# Antibody replacements against VacJ

Target, VacJ: MKLLNRSALSVKPTQAFVDWINSLEPTVGEDDLTLDDVERESTVYLIPEMDTPEALAAYVRERHLDLLETELRGWEEDSRQWPEPLDWALFEQFLIVEHSYLALDLDDEVPMEISEIDDELLLETDED

Starting antibody Fv, numbered sequentially along each chain: VH: QITLKESGPTLVKPTQTLTLTCTVSGFPFGFANYHWIRQPPGKALEWLGVILVLGTTDYNAAFMSRLTITKDNSKNQVVLTMNNMDPVDTATYYCARGQFRYNYFDYWGQGTLVTVSS VL: DIQMTQSPSSLSASVGDRVTITCKASQDIDDYLAWYQQKPGKAPKLLIYDASSRYTGVPDRFSGSGYGTDFTFTISSLQPEDIATYFCQQYNSYPLTFGQGTKLEIK

Co-folded model of the target and the binder:
Amino acid sequence: MKLLNRSALSVKPTQAFVDWINSLEPTVGEDDLTLDDVERESTVYLIPEMDTPEALAAYVRERHLDLLETELRGWEEDSRQWPEPLDWALFEQFLIVEHSYLALDLDDEVPMEISEIDDELLLETDED
Amino acid sequence: QITLKESGPTLVKPTQTLTLTCTVSGFPFGFANYHWIRQPPGKALEWLGVILVLGTTDYNAAFMSRLTITKDNSKNQVVLTMNNMDPVDTATYYCARGQFRYNYFDYWGQGTLVTVSS
Amino acid sequence: DIQMTQSPSSLSASVGDRVTITCKASQDIDDYLAWYQQKPGKAPKLLIYDASSRYTGVPDRFSGSGYGTDFTFTISSLQPEDIATYFCQQYNSYPLTFGQGTKLEIK
């Protein structure tokens, strides 16, 4: 069991977020999702350890647009289709954040691996 | 980085069953739709079918009698099973991802060539 | 099934040229059309969706237009790295169907 130098935010959807997901315009074939369906695939974000509840609240306030955009982009890459404005009120309407101070890695055998998330399409000649 | 990778046999005999596995990494597997598409040599791409977020499938009617698509969320895998293979089924097989409610493909695997011959 | 007729099947052009590729649908597909680029031995890459919307990170020289049955894909100034096969795809209805592709070469 390995101790991480990170805490965790569990980011969960609200019904309002699910309603927005279901408002995305289908061309064929897809049924609406329930809150339970979306919650099953909730994301955990590793964050710095915070000394006080006030420091945590300030961190979430500082980063709330990063969290909101990441969650929106998971369902719709085209930011022109996102609700406007992107602000604290929308963040609170769409997402529930739960904090866990302690994050443990239960895998004693395999080291944690880190890779970058690629968010751009690159169109260039492969000369190599 | 989101990647899709097809794996399975490259040579199949007529009448045998083809099983291909698409392994997805770098993105939450359960929030997307996964499609199988093939391209016979020198011909247009052919859509085979899709497995949707909730596990519902839709198949191209031309193949539906011998086609099954399943997924295993614990392994981040989508599996194509195609029965009764014939030499006309020789093609490059791709898996591809579409976001919820969208039927265009933002990520594709590199494809795997499957040859059907005796 | 909706048939997608893509033309031309192959095309040679010089660096800096304006290149135009067309797709025609056998029935009305509104703007539910995507364009892809595929280089030899590589996975296809999405360029355009909803007939005219550029996917994230796609250079401005790539554009698309059309509605209904007639669609056009344009490279405004051809670059050496644009050598590839380009194909369209409709997603108005199942089965999803593709144009046969246009092989683009530099002369």

None of these antibodies was made or tested; all structures and binding effects are predictions.

## Heavy-chain Pro28 to Phe and Phe31 to Arg, light-chain Tyr55 to Phe

Heavy-chain Pro28 had no steady target contact, Phe31 lay against VacJ Glu41 and Trp75, and light-chain Tyr55 grazed VacJ Glu77. With all three replaced, computed binding went up, and this design became the current lead.

The pose shifted, and Phe28 packed against VacJ Thr70 and Gly74. Arg31 kept the old packing, adding hydrogen bonds to VacJ Thr43 and the Glu41 backbone and a salt bridge to Glu71. A positive charge plausibly suited this acidic patch, though its contribution was not isolated.

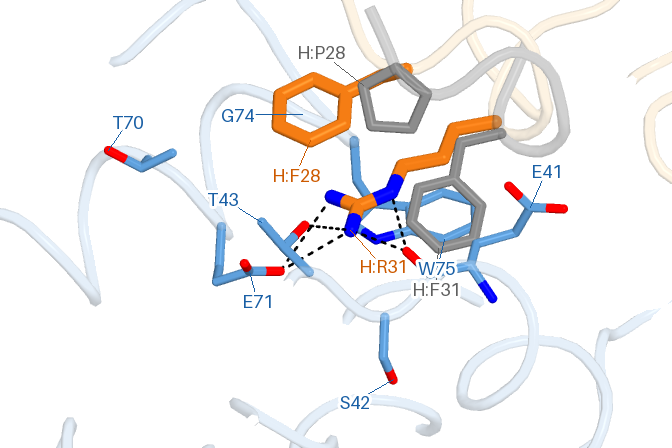
Heavy-chain Pro28 to Phe and Phe31 to Arg (old gray, new orange) near VacJ Glu41, Thr70 and Glu71 (blue). Only one of the repeated predictions is pictured each time, with dashes for its possible hydrogen bonds; some don't hold up in repeat predictions, and the text doesn't count them.

## Heavy-chain Asn103 to Thr

Asn103 hydrogen-bonded to the backbone of VacJ Val28. The threonine design ranked about level with the current lead and was not kept. Thr103 bonded to VacJ Thr27 and touched Val28, apparently an even trade.

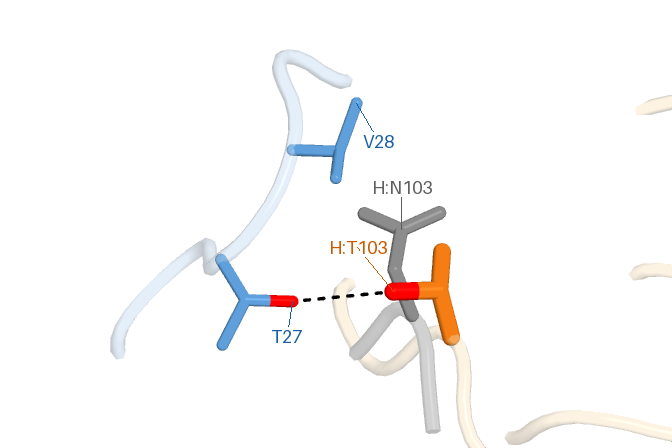
Heavy-chain Asn103 to Thr beside VacJ Thr27 and Val28.

## Heavy-chain Leu52 to Phe

Leu52 rested on VacJ Gly29 and Glu30. Computed binding hardly moved with phenylalanine, so leucine stayed. The ring met the same residues, suggesting that extra bulk added little.

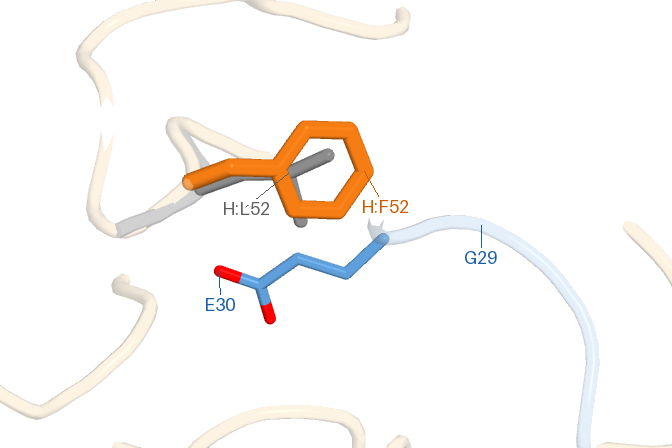
Heavy-chain Leu52 to Phe beside VacJ Gly29 and Glu30.

## Heavy-chain Arg101 to Tyr

Arg101, in CDR-H3, formed a salt bridge with VacJ Asp32 and hydrogen bonds to the Asn22 and Leu24 backbones. The tyrosine design was predicted to bind worse and was dropped. Tyr101 hydrogen-bonded to VacJ Asn22 and Asp32, but a neutral ring probably could not make up for the lost charge pair.

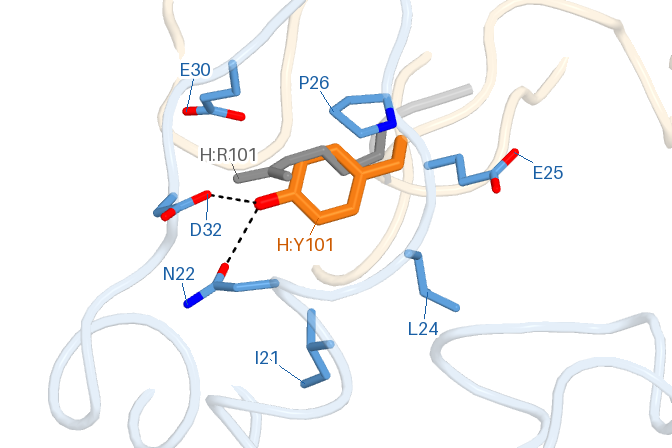
Heavy-chain Arg101 to Tyr near VacJ Asn22, Leu24 and Asp32.

## Heavy-chain Arg31 to Phe, Asn33 to Lys and Tyr107 to Lys

Arg31 paired with VacJ Glu71, while Asn33 and Tyr107 hydrogen-bonded to VacJ Glu30 and Glu77, respectively. The combined design ranked lower, leaving the current lead in place.

In a shifted pose, Phe31 lacked arginine's polar contacts and Lys33 only brushed Glu30. Those losses may have outweighed a new salt bridge between Lys107 and VacJ Glu124.

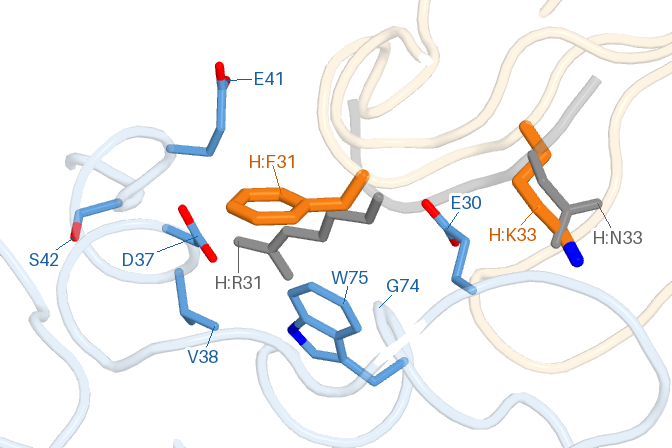
Heavy-chain Arg31 to Phe and Asn33 to Lys near VacJ Glu30, Glu41 and Trp75.

## Heavy-chain Gln99 to Lys

Gln99 hydrogen-bonded to VacJ Glu76 and the Glu77 backbone. Computed binding went down with lysine, so glutamine remained. Lys99 formed a salt bridge with Glu76 but lost the backbone bond, and heavy-chain Tyr107 also let go of Glu77. An amide, able to both donate and accept hydrogen bonds, seemed the better fit.

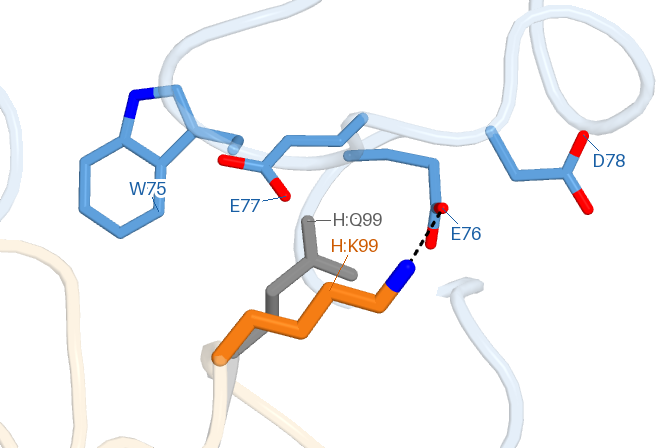
Heavy-chain Gln99 to Lys beside VacJ Glu76 and Glu77.

## Heavy-chain Phe28 to Tyr

Phe28 sat against VacJ Thr70 and Gly74. Tyrosine left predicted binding about the same and was not adopted. It hydrogen-bonded to the Thr70 backbone, a gain perhaps offset by packing lost elsewhere.

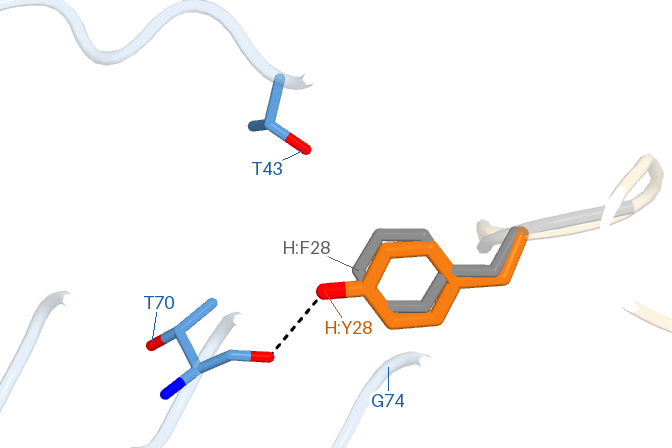
Heavy-chain Phe28 to Tyr beside VacJ Thr70 and Gly74.

## Heavy-chain Val53 to Asn

Val53, in CDR-H2, touched VacJ Leu33 and Glu30, bonding to the latter through its own backbone. Asparagine ranked lower and was set aside. It made only glancing contacts, probably because a polar amide was a poor partner for hydrophobic Leu33.

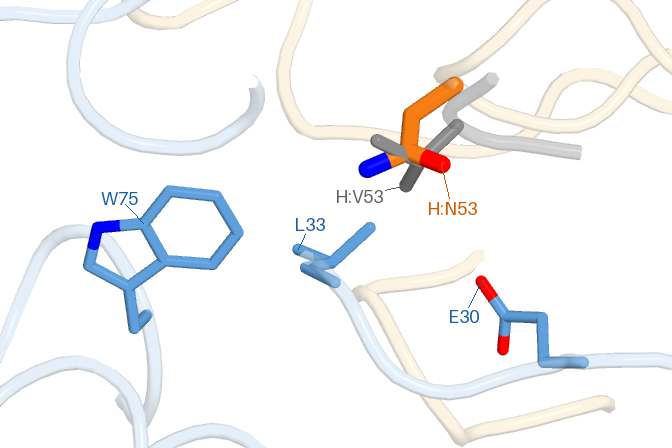
Heavy-chain Val53 to Asn near VacJ Glu30, Leu33 and Trp75.

## Heavy-chain Phe27 to Ser and Phe100 to Glu, light-chain Tyr49 to Phe

Heavy-chain Phe27 touched VacJ Ile117, and Phe100 nestled among VacJ Ile21, Glu30, Leu33 and Trp75. Light-chain Tyr49 hydrogen-bonded to VacJ Asp78 and Arg80. Computed binding went down sharply, and all three replacements were discarded.

Ser27 made no steady contact, Phe49 lacked the bonding hydroxyl, and Glu100 put a negative charge in a largely hydrophobic patch beside acidic Glu30. Any of these could have contributed.

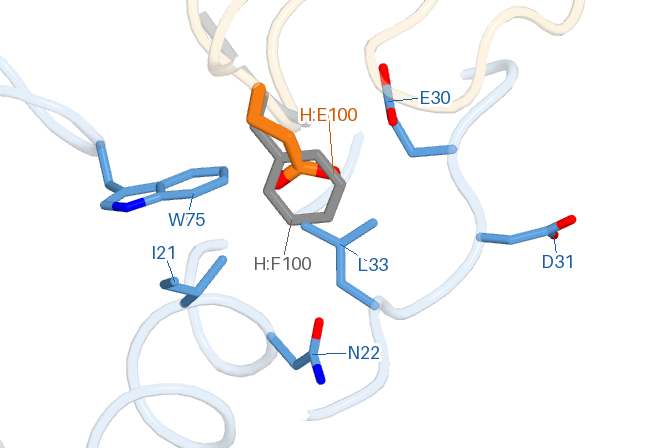
Heavy-chain Phe100 to Glu among VacJ Ile21, Glu30, Leu33 and Trp75.

## Heavy-chain Tyr102 to Lys

Tyr102 leaned on VacJ Glu76 and hydrogen-bonded to it. The lysine design was predicted to bind better and became the current lead. Lys102 formed a salt bridge with that glutamate, which likely favored an opposite charge over a neutral ring at this position.

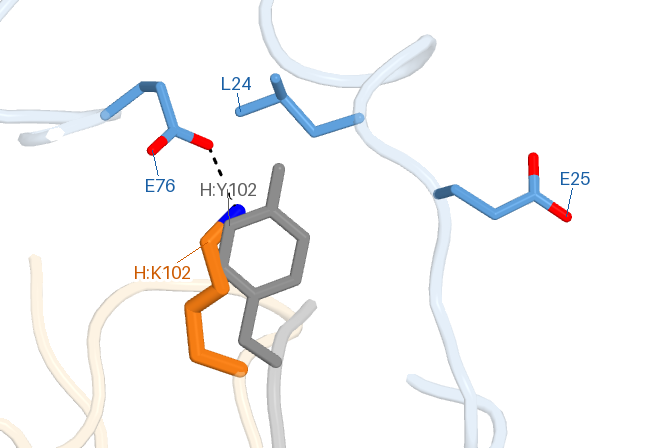
Heavy-chain Tyr102 to Lys near VacJ Glu25 and Glu76.

## Light-chain Tyr32 to Gly

Tyr32, in CDR-L1, packed against VacJ Thr27. With glycine the design ranked lower, so tyrosine stayed. Gly32 had no lasting target contact, suggesting that the ring's surface had been useful.

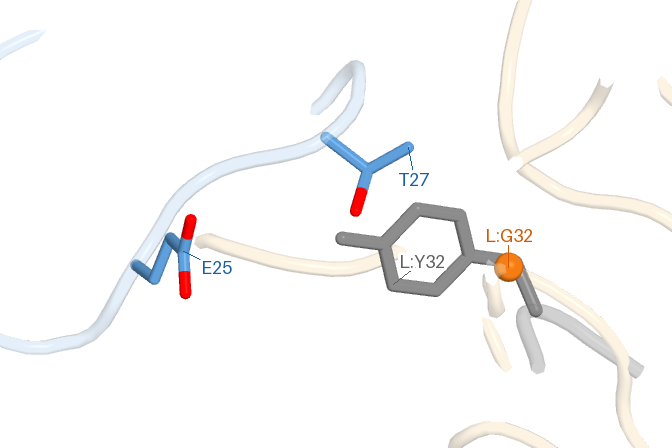
Light-chain Tyr32 to Gly beside VacJ Glu25 and Thr27.

## Light-chain Phe55 to Tyr

Phe55 now rested on VacJ Glu77. Restoring tyrosine left computed binding essentially unchanged, and phenylalanine was retained. Tyr55 only skimmed Glu77. The tie suggested that the first design's gain came mainly from its heavy-chain replacements.

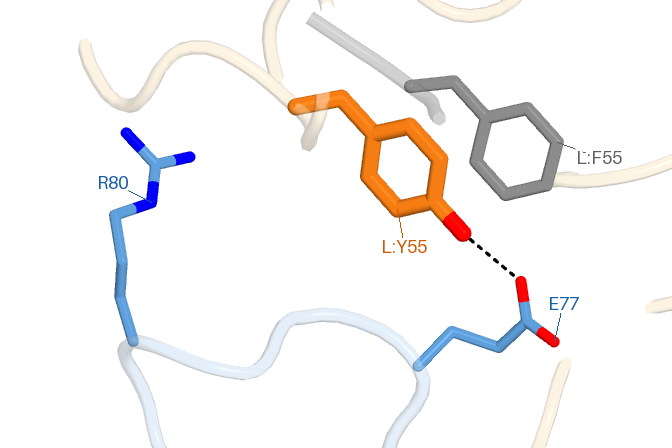
Light-chain Phe55 to Tyr near VacJ Glu77 and Arg80.

## Light-chain Ser93 to Ile

Ser93, in CDR-L3, scarcely reached VacJ Val28. Isoleucine ranked about the same and was not carried forward. Its contact was equally faint, as might be expected at the interface's edge.

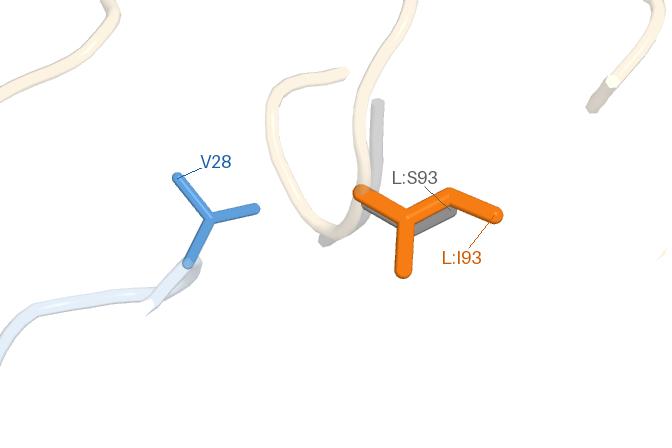
Light-chain Ser93 to Ile near VacJ Val28.

## Heavy-chain Val53 to Tyr and Gln99 to His, light-chain Tyr32 to Gln

Heavy-chain Val53 touched VacJ Leu33, and Gln99 now bonded to the backbones of VacJ Arg73, Gly74 and Glu77. Light-chain Tyr32 lay against VacJ Thr27. This design was predicted to bind far worse and was dropped.

Tyr53 reached VacJ Glu41 and Trp75, but its heavy-chain neighbors Leu52 and Leu54 lost contacts. His99 traded the backbone bonds for one to VacJ Glu76, and Gln32 merely grazed the target. The losses may have added up.

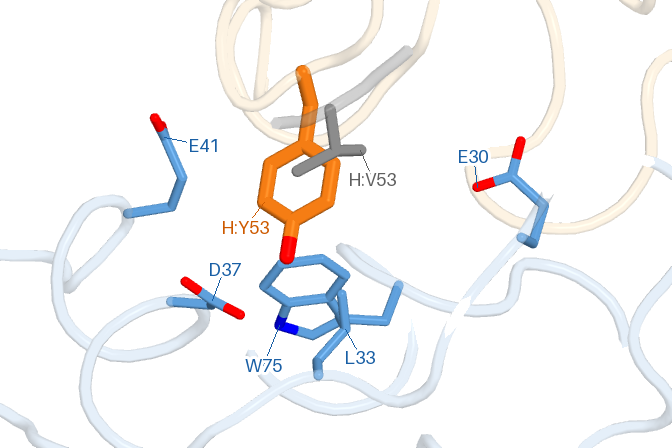
Heavy-chain Val53 to Tyr near VacJ Leu33, Glu41 and Trp75.

## Heavy-chain Arg101 to Gly and Asn103 to Arg, light-chain Asn92 to Pro

Arg101 held its salt bridge to VacJ Asp32, while both asparagines only brushed the target around Val28. Computed binding went down, and the current lead stood.

Gly101 bonded only through its backbone, Arg103 hardly reached VacJ, and Pro92 made no steady contact. Losing the Arg101 side chain was a plausible cause, though this design did not isolate it.

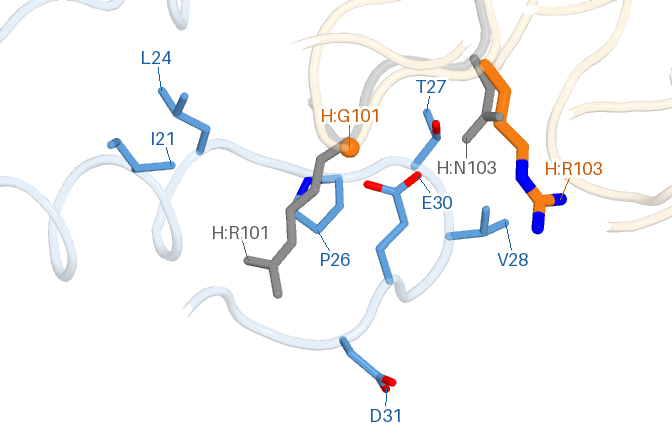
Heavy-chain Arg101 to Gly and Asn103 to Arg near VacJ Thr27, Val28 and Glu30.

## Heavy-chain Phe27 to Leu

Phe27, in CDR-H1, packed against VacJ Ile117. The leucine design ranked higher and became the current lead. Leu27 touched the same residue, so the contacts did not explain the gain.

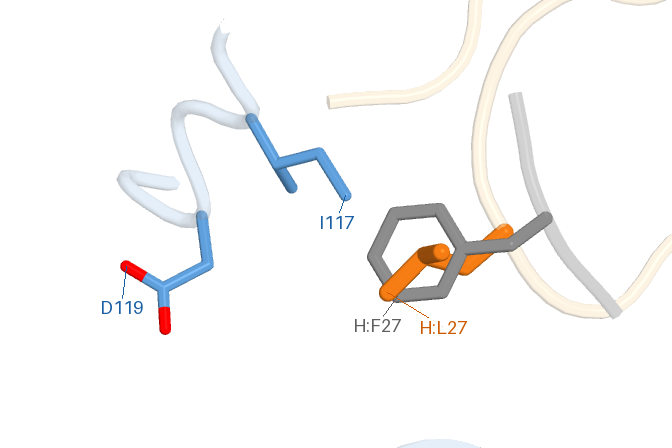
Heavy-chain Phe27 to Leu near VacJ Ile117 and Asp119.

## What the predictions favor against VacJ

The best design overall: VH: QITLKESGPTLVKPTQTLTLTCTVSGLFFGRANYHWIRQPPGKALEWLGVILVLGTTDYNAAFMSRLTITKDNSKNQVVLTMNNMDPVDTATYYCARGQFRKNYFDYWGQGTLVTVSS VL: DIQMTQSPSSLSASVGDRVTITCKASQDIDDYLAWYQQKPGKAPKLLIYDASSRFTGVPDRFSGSGYGTDFTFTISSLQPEDIATYFCQQYNSYPLTFGQGTKLEIK

It carried heavy-chain Leu27, Phe28, Arg31 and Lys102 plus light-chain Phe55, and was predicted to bind far better than the start, with a confidently modelled interface.

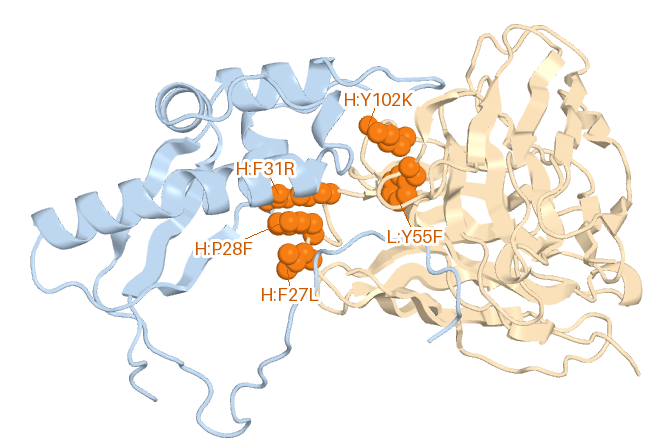
The final complex, with VacJ pale blue, the antibody pale orange and side chains that differ from the start as orange spheres.

The predictions favored positive charges placed to meet specific acids: heavy-chain Arg31, Arg101 and Lys102 paired with VacJ Glu71, Asp32 and Glu76, respectively. Arg31's gain came together with an aromatic ring at heavy-chain position 28, where Phe and Tyr served about equally.

They also favored hydrophobic packing from heavy-chain Leu27, Val53 and probably Phe100, a ring at light-chain position 32, and the backbone-bonding amide of heavy-chain Gln99. They argued against lysine at heavy-chain position 99 despite the acids nearby, a polar amide at 53, giving up arginine at 101 and, less certainly, an acid at 100.